The target is a homolog of the co-chaperone HscB from Sutterellaceae, and the binder is a nanobody. The site is mostly helical, with a patch of hydrophobic side chains bordered by charged and polar ones. Every structure here is a model, and every effect on binding is a computational judgment of that modelled interface, with nothing measured.

Target sequence: MAQNAFTLLSLPAVFALSEDKVEEAWRRAIALVHPDKFASRPAAERRVAEQWAGRINEARDALIDPVSRATLLLQNAGVDVGRETDTRMPGDFLMQQMMWREALEDADGDTDKIERLTTEVQASRDELIAQLTRLIDVEHDFDGARSQVRRLMFIEKLLKEIHRAGSTAAAL

Starting nanobody: QVQLQESGGGLVQAGGSLRLSCVASGRTISDLSIVWFRQAPGKERKFVAAIWMGATFYAESVKGRFTISRDNAKNTVHLQMNSLKPEDTAVYYCHSLDFTSSPSYWGKGTQVTVSS

Predicted structure:
Amino acid sequence: MAQNAFTLLSLPAVFALSEDKVEEAWRRAIALVHPDKFASRPAAERRVAEQWAGRINEARDALIDPVSRATLLLQNAGVDVGRETDTRMPGDFLMQQMMWREALEDADGDTDKIERLTTEVQASRDELIAQLTRLIDVEHDFDGARSQVRRLMFIEKLLKEIHRAGSTAAAL
Amino acid sequence: QVQLQESGGGLVQAGGSLRLSCVASGRTISDLSIVWFRQAPGKERKFVAAIWMGATFYAESVKGRFTISRDNAKNTVHLQMNSLKPEDTAVYYCHSLDFTSSPSYWGKGTQVTVSS
Repeated sequence: MAQNAFTLLSLPAVFALSEDKVEEAWRRAIALVHPDKFASRPAAERRVAEQWAGRINEARDALIDPVSRATLLLQNAGVDVGRETDTRMPGDFLMQQMMWREALEDADGDTDKIERLTTEVQASRDELIAQLTRLIDVEHDFDGARSQVRRLMFIEKLLKEIHRAGSTAAAL
Repeated sequence: QVQLQESGGGLVQAGGSLRLSCVASGRTISDLSIVWFRQAPGKERKFVAAIWMGATFYAESVKGRFTISRDNAKNTVHLQMNSLKPEDTAVYYCHSLDFTSSPSYWGKGTQVTVSS
């Protein structure tokens, strides 16, 4: 699965891949198995092409998201990131998460406060992305990258919660 | 014109192993989706495994026991078959599927017989 996703899209097995690059690779690959190309082909060949199309779509989904992408890279190196439902965090990061979630609650739909919180959490996300790029692509320190991937998981979840709160506030 | 030639079939006892090869000529195998099918006596041809662009997938009945691989230098695809069962008895066919243009091709098949 993990190695297959990169090779199937003809992408390097690196963390530093933009969404645009993944989307472009996906478009090239999916075009090869487009149903129009197989309309007159035997059923067995059409079924194989459909299976490849499904796997090409799965590869895009796995690589477009930085958490999924990093998780696959670490799996290739034998490092298990763990599940999102595992709530264990380093103490300093746990405190930071609690502070951000309290700030979101205290914002109480105030769009200016929500926007400032988004900016702060996004800056932390950008730092994690830069750290993961170094750890995975330059240093090949996959054990060291594990905790940073987990931090990114929690930050991505928080950003979704902040986005939902902002969308509800703007509607009112 | 693509030509595919299978080899490596034979008679083996249950639990044994065989390694099938599919050698392509006329085209570079790295650009092709190579698919193994098998056909048991009186049955229709069934999908076994496929490889394309370094990615693979398998029929559920062979997953964990069979491994498909490609040797680009020899223009060859292999099917490593381990933990063979009598149910694996069939003629195994190599099939090339070119997603970019040309017609597909079938090999002539190689017999695999697994005795209990």

Residues are numbered sequentially along each chain, without an antibody numbering scheme. Both chains have a W52, so I always say whose is meant. Each variant is built on the incumbent, the best design so far, and compared with it.

We begin with I34M, at a CDR1 residue that has no steady contact with the target. It would seem from the model that I34M leaves affinity higher, and it becomes the incumbent. The methionine makes no steady contact either, so the interface doesn't explain the gain.

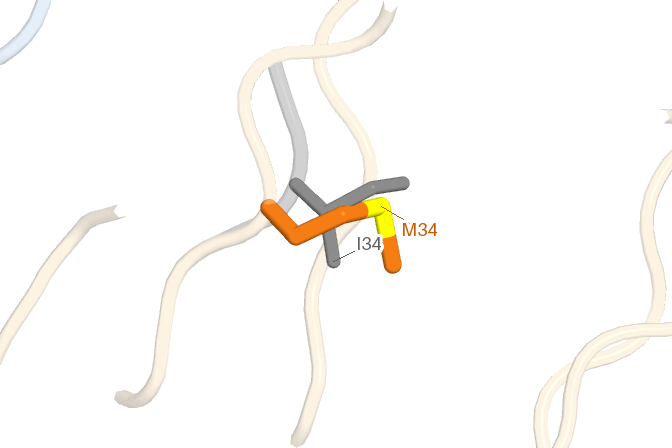
I34M, with the old side chain gray and the new one orange; target residues, blue in these close-ups, are too distant to appear here. Only one of the repeated predictions is pictured each time, with dashes for its possible hydrogen bonds; some don't hold up in repeat predictions, and the text doesn't count them.

Next is S33D+M53L. The binder's S33, in CDR1, hydrogen-bonds to the target's W52, while M53, in CDR2, packs against target L8 and makes a backbone hydrogen bond to T7. According to the prediction, the pair makes the binder far worse at holding the target, and it is dropped. No reliable pose emerges. Burying an aspartate's charge beside a tryptophan could be costly, but either change might be responsible.

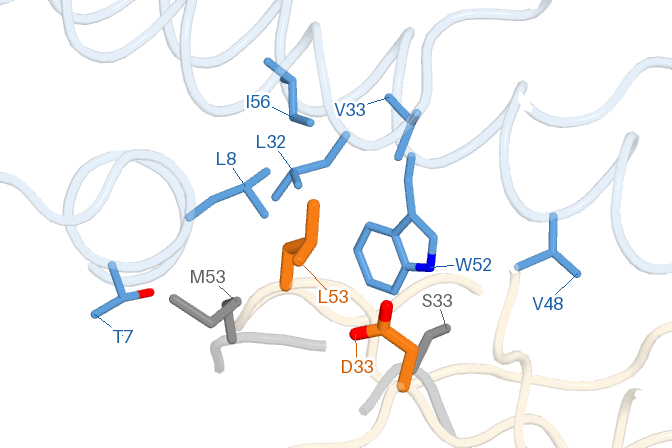
S33D+M53L laid onto the earlier pose, near target T7, L8 and W52.

G54Q+F57W alters CDR2, where G54 grazes the target's N4 and T7, and F57 lies against its V48, Q51, W52 and R55. Versus the incumbent, this variant is predicted to be an equally good binder, and it is not kept. The glutamine stays peripheral, and the tryptophan retains only Q51 and R55. Contacts shuffle elsewhere, with no apparent net benefit.

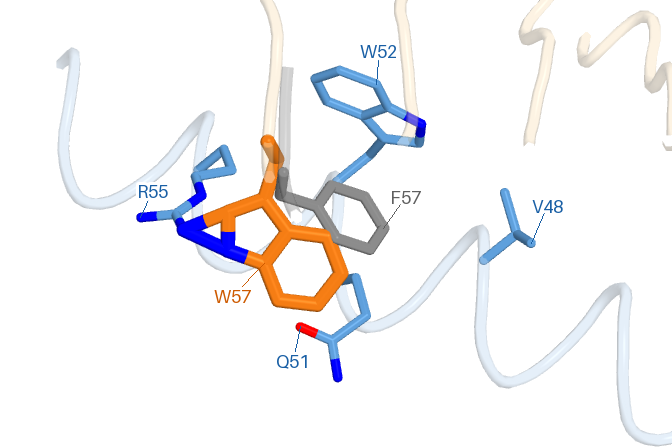
F57W beside target V48, Q51, W52 and R55.

S33N+P103K replaces the serine bonded to the target's W52 and a CDR3 proline with no steady contact. Quick computational pass on the pair: it seems to help binding, so both changes carry forward. Asparagine preserves the hydrogen bond, and the lysine finds no steady partner. In CDR3, L97 moves from the target's E45 and V48 to F38, and S104 now hydrogen-bonds to R41. Removing the proline may let the loop resettle, though neither change can be credited alone.

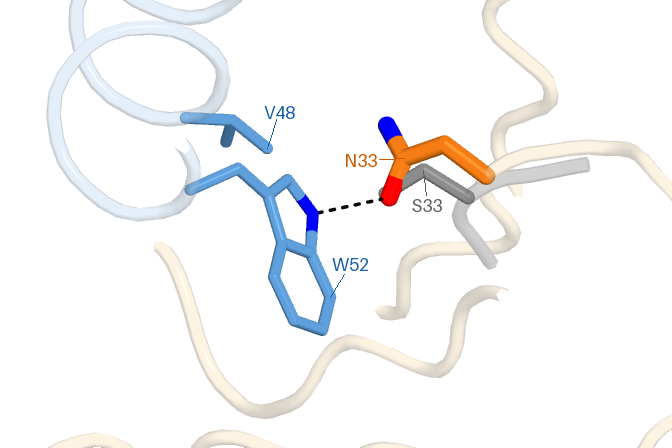
S33N beside target V48 and W52.

M53R swaps the methionine that sits against the target's T7 and L8. The model suggests that M53R leaves affinity higher, and it joins the incumbent. Arginine keeps both contacts and adds a hydrogen bond to the backbone of L8. Its long stem can pack much as methionine does while its tip donates to a carbonyl, which probably explains the gain.

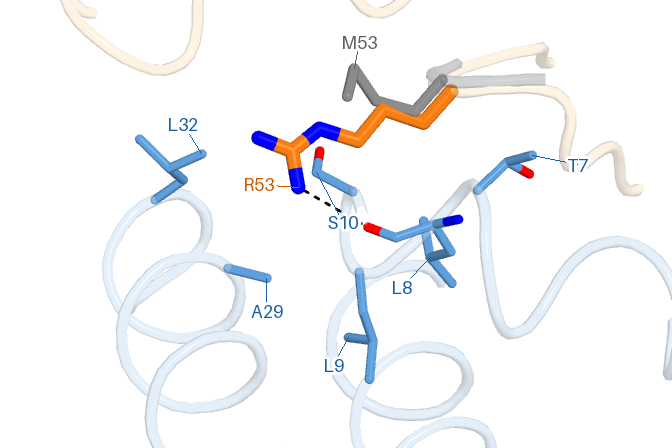
M53R among target T7, L8, L9 and S10.

F57L removes the aromatic ring resting on the target's V48, Q51, W52 and R55. According to the prediction, the binder is no better or worse at holding the target, so phenylalanine stays. Leucine reaches all of these but V48, and the neighboring T56 gains a backbone hydrogen bond to target R55, perhaps offsetting the loss.

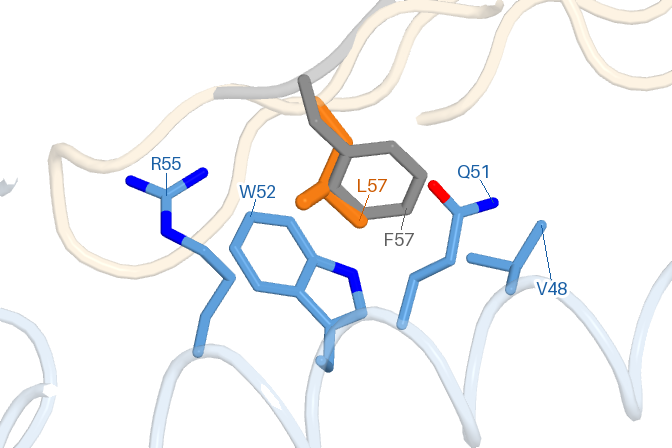
F57L beside target V48, Q51, W52 and R55.

F57M puts a flexible chain against that same surface. Versus the incumbent, it is expected to bind about equally well, and is set aside. Its contacts mirror leucine's, including the new bond from T56. This spot appears content with hydrophobic side chains of several shapes.

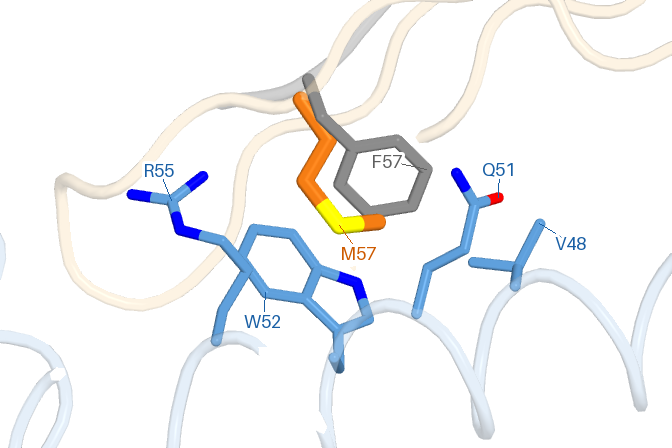
F57M beside target V48, Q51, W52 and R55.

N33V replaces the asparagine that hydrogen-bonds to the target's W52. The computed verdict is that it hurts binding badly, and asparagine stays. Valine packs against the tryptophan but cannot make the bond, and the binder's F57 loses touch with target V48 and R55. New hydrogen bonds from T56 and S104 don't compensate, suggesting that the polar contact at 33 matters particularly.

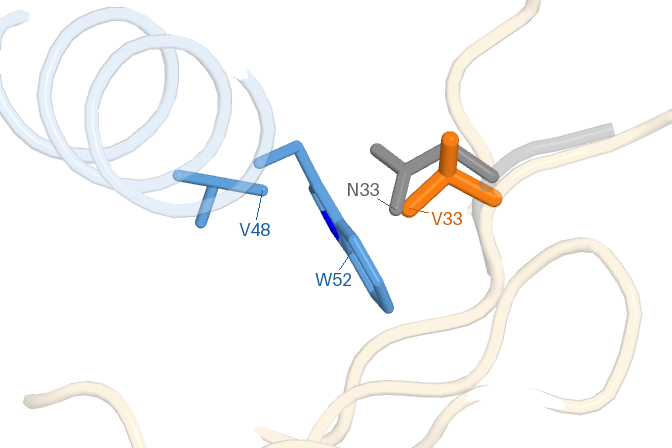
N33V beside target V48 and W52.

T100R lengthens a CDR3 residue that only brushes the target's L32 and K37. It would seem that T100R leaves predicted affinity where it was, and it is not adopted. Arginine does pack against L32, but a flexible chain at the rim may gain little by doing so.

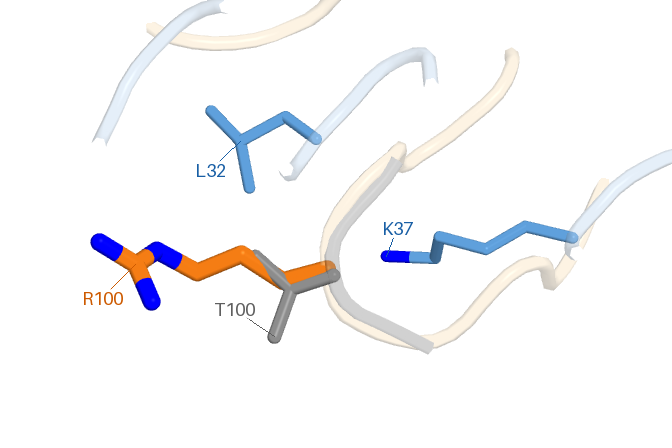
T100R near target L32 and K37.

A50K changes a small CDR2 residue tucked against the target's W52. According to the prediction, it makes the binder worse at holding the target, so alanine remains. Lysine packs against target V48, Q51 and W52, and hydrogen-bonds to Q51 and the V48 backbone. Meanwhile, the binder's F47 and F57 both lose V48. The likely cost is crowding a charged group into space where hydrophobic packing served better.

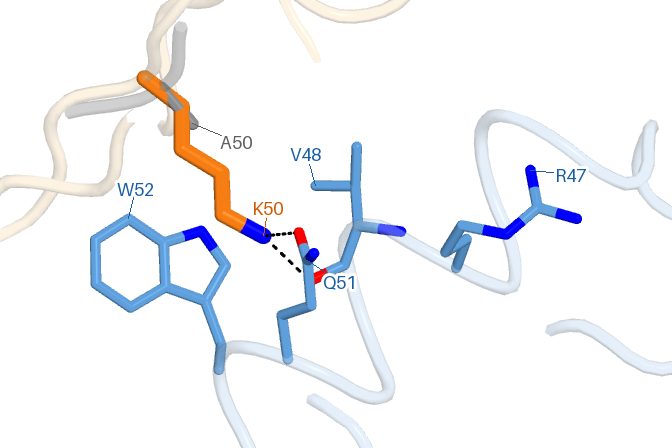
A50K among target R47, V48, Q51 and W52.

N33F+T100I makes hydrophobic both the partner of the target's W52 and the rim residue near its L32 and K37. Versus the incumbent, this variant is predicted to be much the weaker binder, and it is discarded. Phenylalanine packs on target V48 and W52 without a hydrogen bond, the binder's F99 loses that tryptophan, and isoleucine makes no steady contact. The valine result points toward position 33, although the changes aren't separated here.

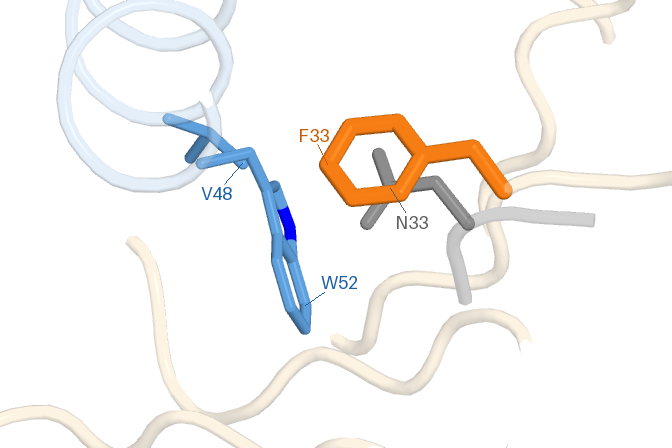
N33F beside target V48 and W52.

F99A trims a CDR3 ring that nestles among the target's L32, V33, F38 and W52, at a residue with a backbone hydrogen bond to K37. Quick pass in the model: F99A seems to hurt binding, and it goes no further. Alanine keeps only L32, so lost packing may contribute, even though the binder's N33 now packs against the target's W52.

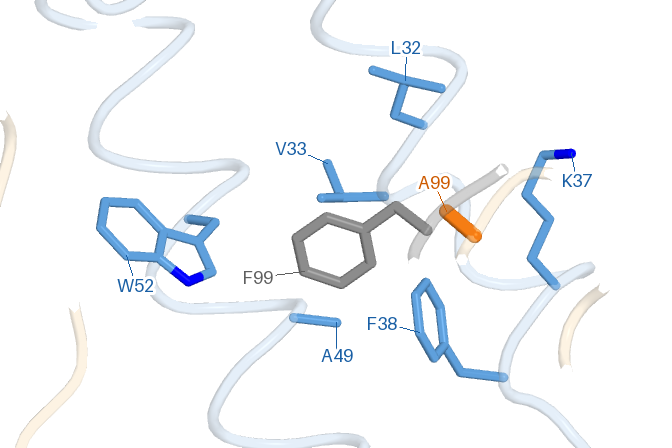
F99A facing target L32, V33, K37, F38 and W52.

T100V exchanges a hydroxyl for a methyl at the residue skimming the target's L32 and K37. Modelled affinity appears to stay where it was, and the incumbent stands. Valine just brushes L32, and the binder's A55 picks up target L8. The hydroxyl seems to have been doing little.

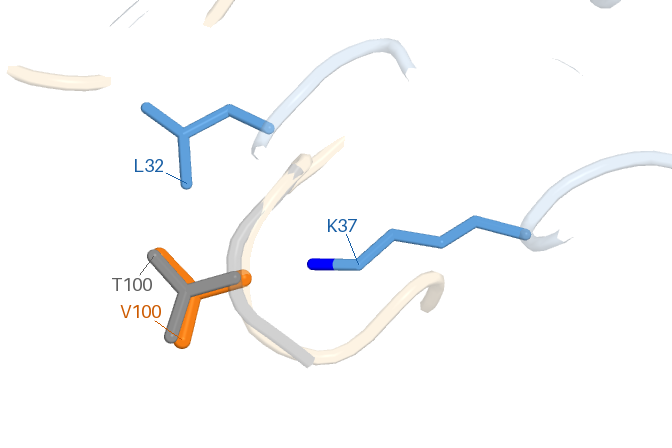
T100V near target L32 and K37.

F99D puts an acid in place of the ring that contacts the target's L32, V33, F38 and W52. According to the prediction, the binder is no better or worse at holding the target, and phenylalanine is retained. Aspartate leaves that patch and only grazes target R41, while the binder's F37 gains E45 and V48, and its N33 packs on the target's W52. The interface may rearrange to compensate, but the contacts don't clearly explain why aspartate outdoes alanine. Lost packing cannot be the whole story at 99.

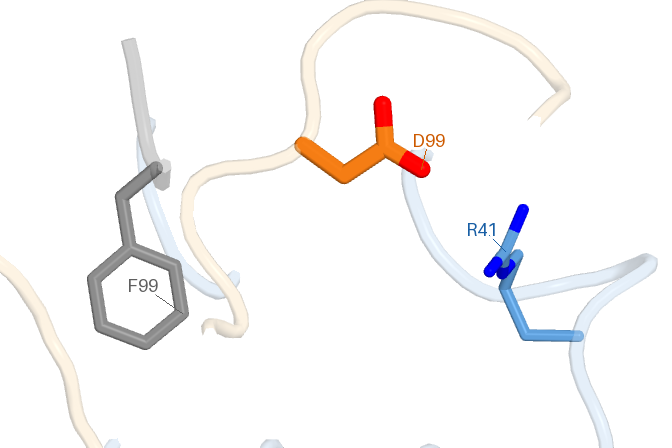
F99D near target R41, with the old binder laid onto the new pose.

R53V+T56Y changes the arginine bonded to the target's T7 and L8, plus a CDR2 threonine lightly touching its N4, W52 and R55. Versus the incumbent, the variant is predicted to be the weaker binder, and is left behind. Valine keeps the T7 bond and L8 packing but loses the bond to L8's backbone, while tyrosine remains marginal. That missing bond is a plausible cause, though tyrosine could share the blame.

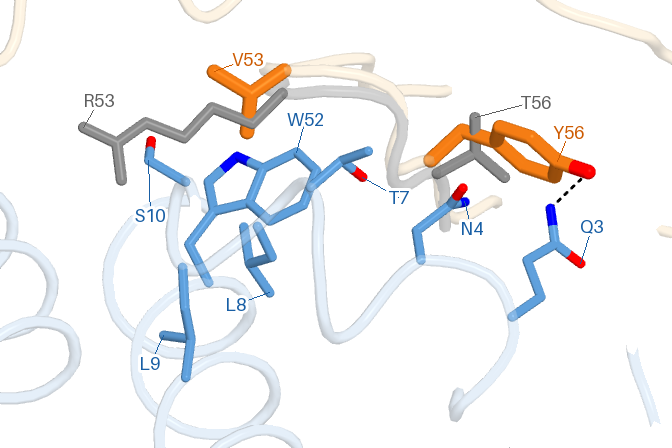
R53V+T56Y near target N4, T7, L8 and W52.

N33R+S104N changes the binder's hydrogen-bond partners for the target's W52 and R41, respectively. The computed reading is that the pair hurts binding severely, and it is rejected. The model cannot place this binder with confidence. Arginine may be too long and too charged for position 33, but a contribution from S104N can't be excluded.

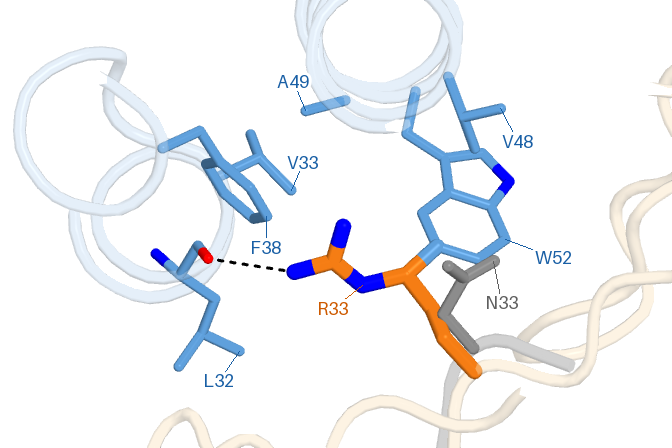
N33R near target L32, V33, F38, V48 and W52.

V35A shrinks a CDR1 residue that now only skims the target's V48. It would seem that V35A leaves computed affinity unchanged, so valine stays. Alanine makes no steady contact, and nearby contacts trade off, with the binder's L97 shifting from target F38 to E45. The valine apparently contributes little directly.

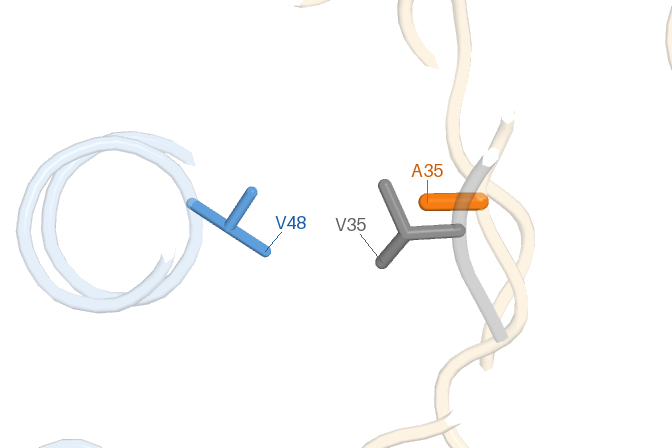
V35A near target V48.

The best design overall is therefore S33N+I34M+M53R+P103K, predicted to bind far better than the starting nanobody, with a confidently modelled interface.

Final nanobody: QVQLQESGGGLVQAGGSLRLSCVASGRTISDLNMVWFRQAPGKERKFVAAIWRGATFYAESVKGRFTISRDNAKNTVHLQMNSLKPEDTAVYYCHSLDFTSSKSYWGKGTQVTVSS

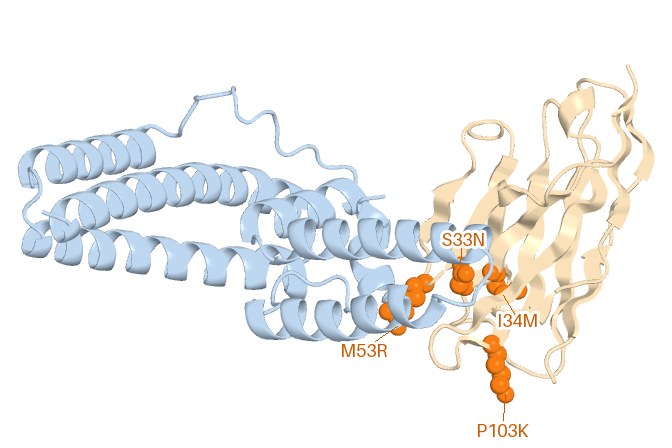
The final complex, with the target pale blue, the binder pale orange and the changed side chains as orange spheres.

The predictions favor a binder that surrounds the target's W52. At binder position 33, they favor a small, neutral hydrogen-bonding side chain, asparagine or serine; every variant with a hydrophobic or charged residue there fares far worse, though only valine was tried alone. At 50, alanine is preferred to lysine despite lysine's extra contacts. At 53, arginine is favored, probably for combining packing on target L8 with a bond to its backbone.

The binder's own W52 lies against the target's L8, L32, V33, W52 and I56 and looks central, but was never varied. Position 57 accepts several hydrophobic side chains. Phenylalanine at 99 covers the patch around target L32 and F38; alanine is disfavored there, although aspartate is tolerated. M34 and K103 accompany predicted gains without steady target contact, while the changes tried at 35 and 100 offer no advantage. Above all, the predictions favor keeping the hydrogen bond to the target's W52 and avoiding added bulk or charge at binder positions 33 and 50.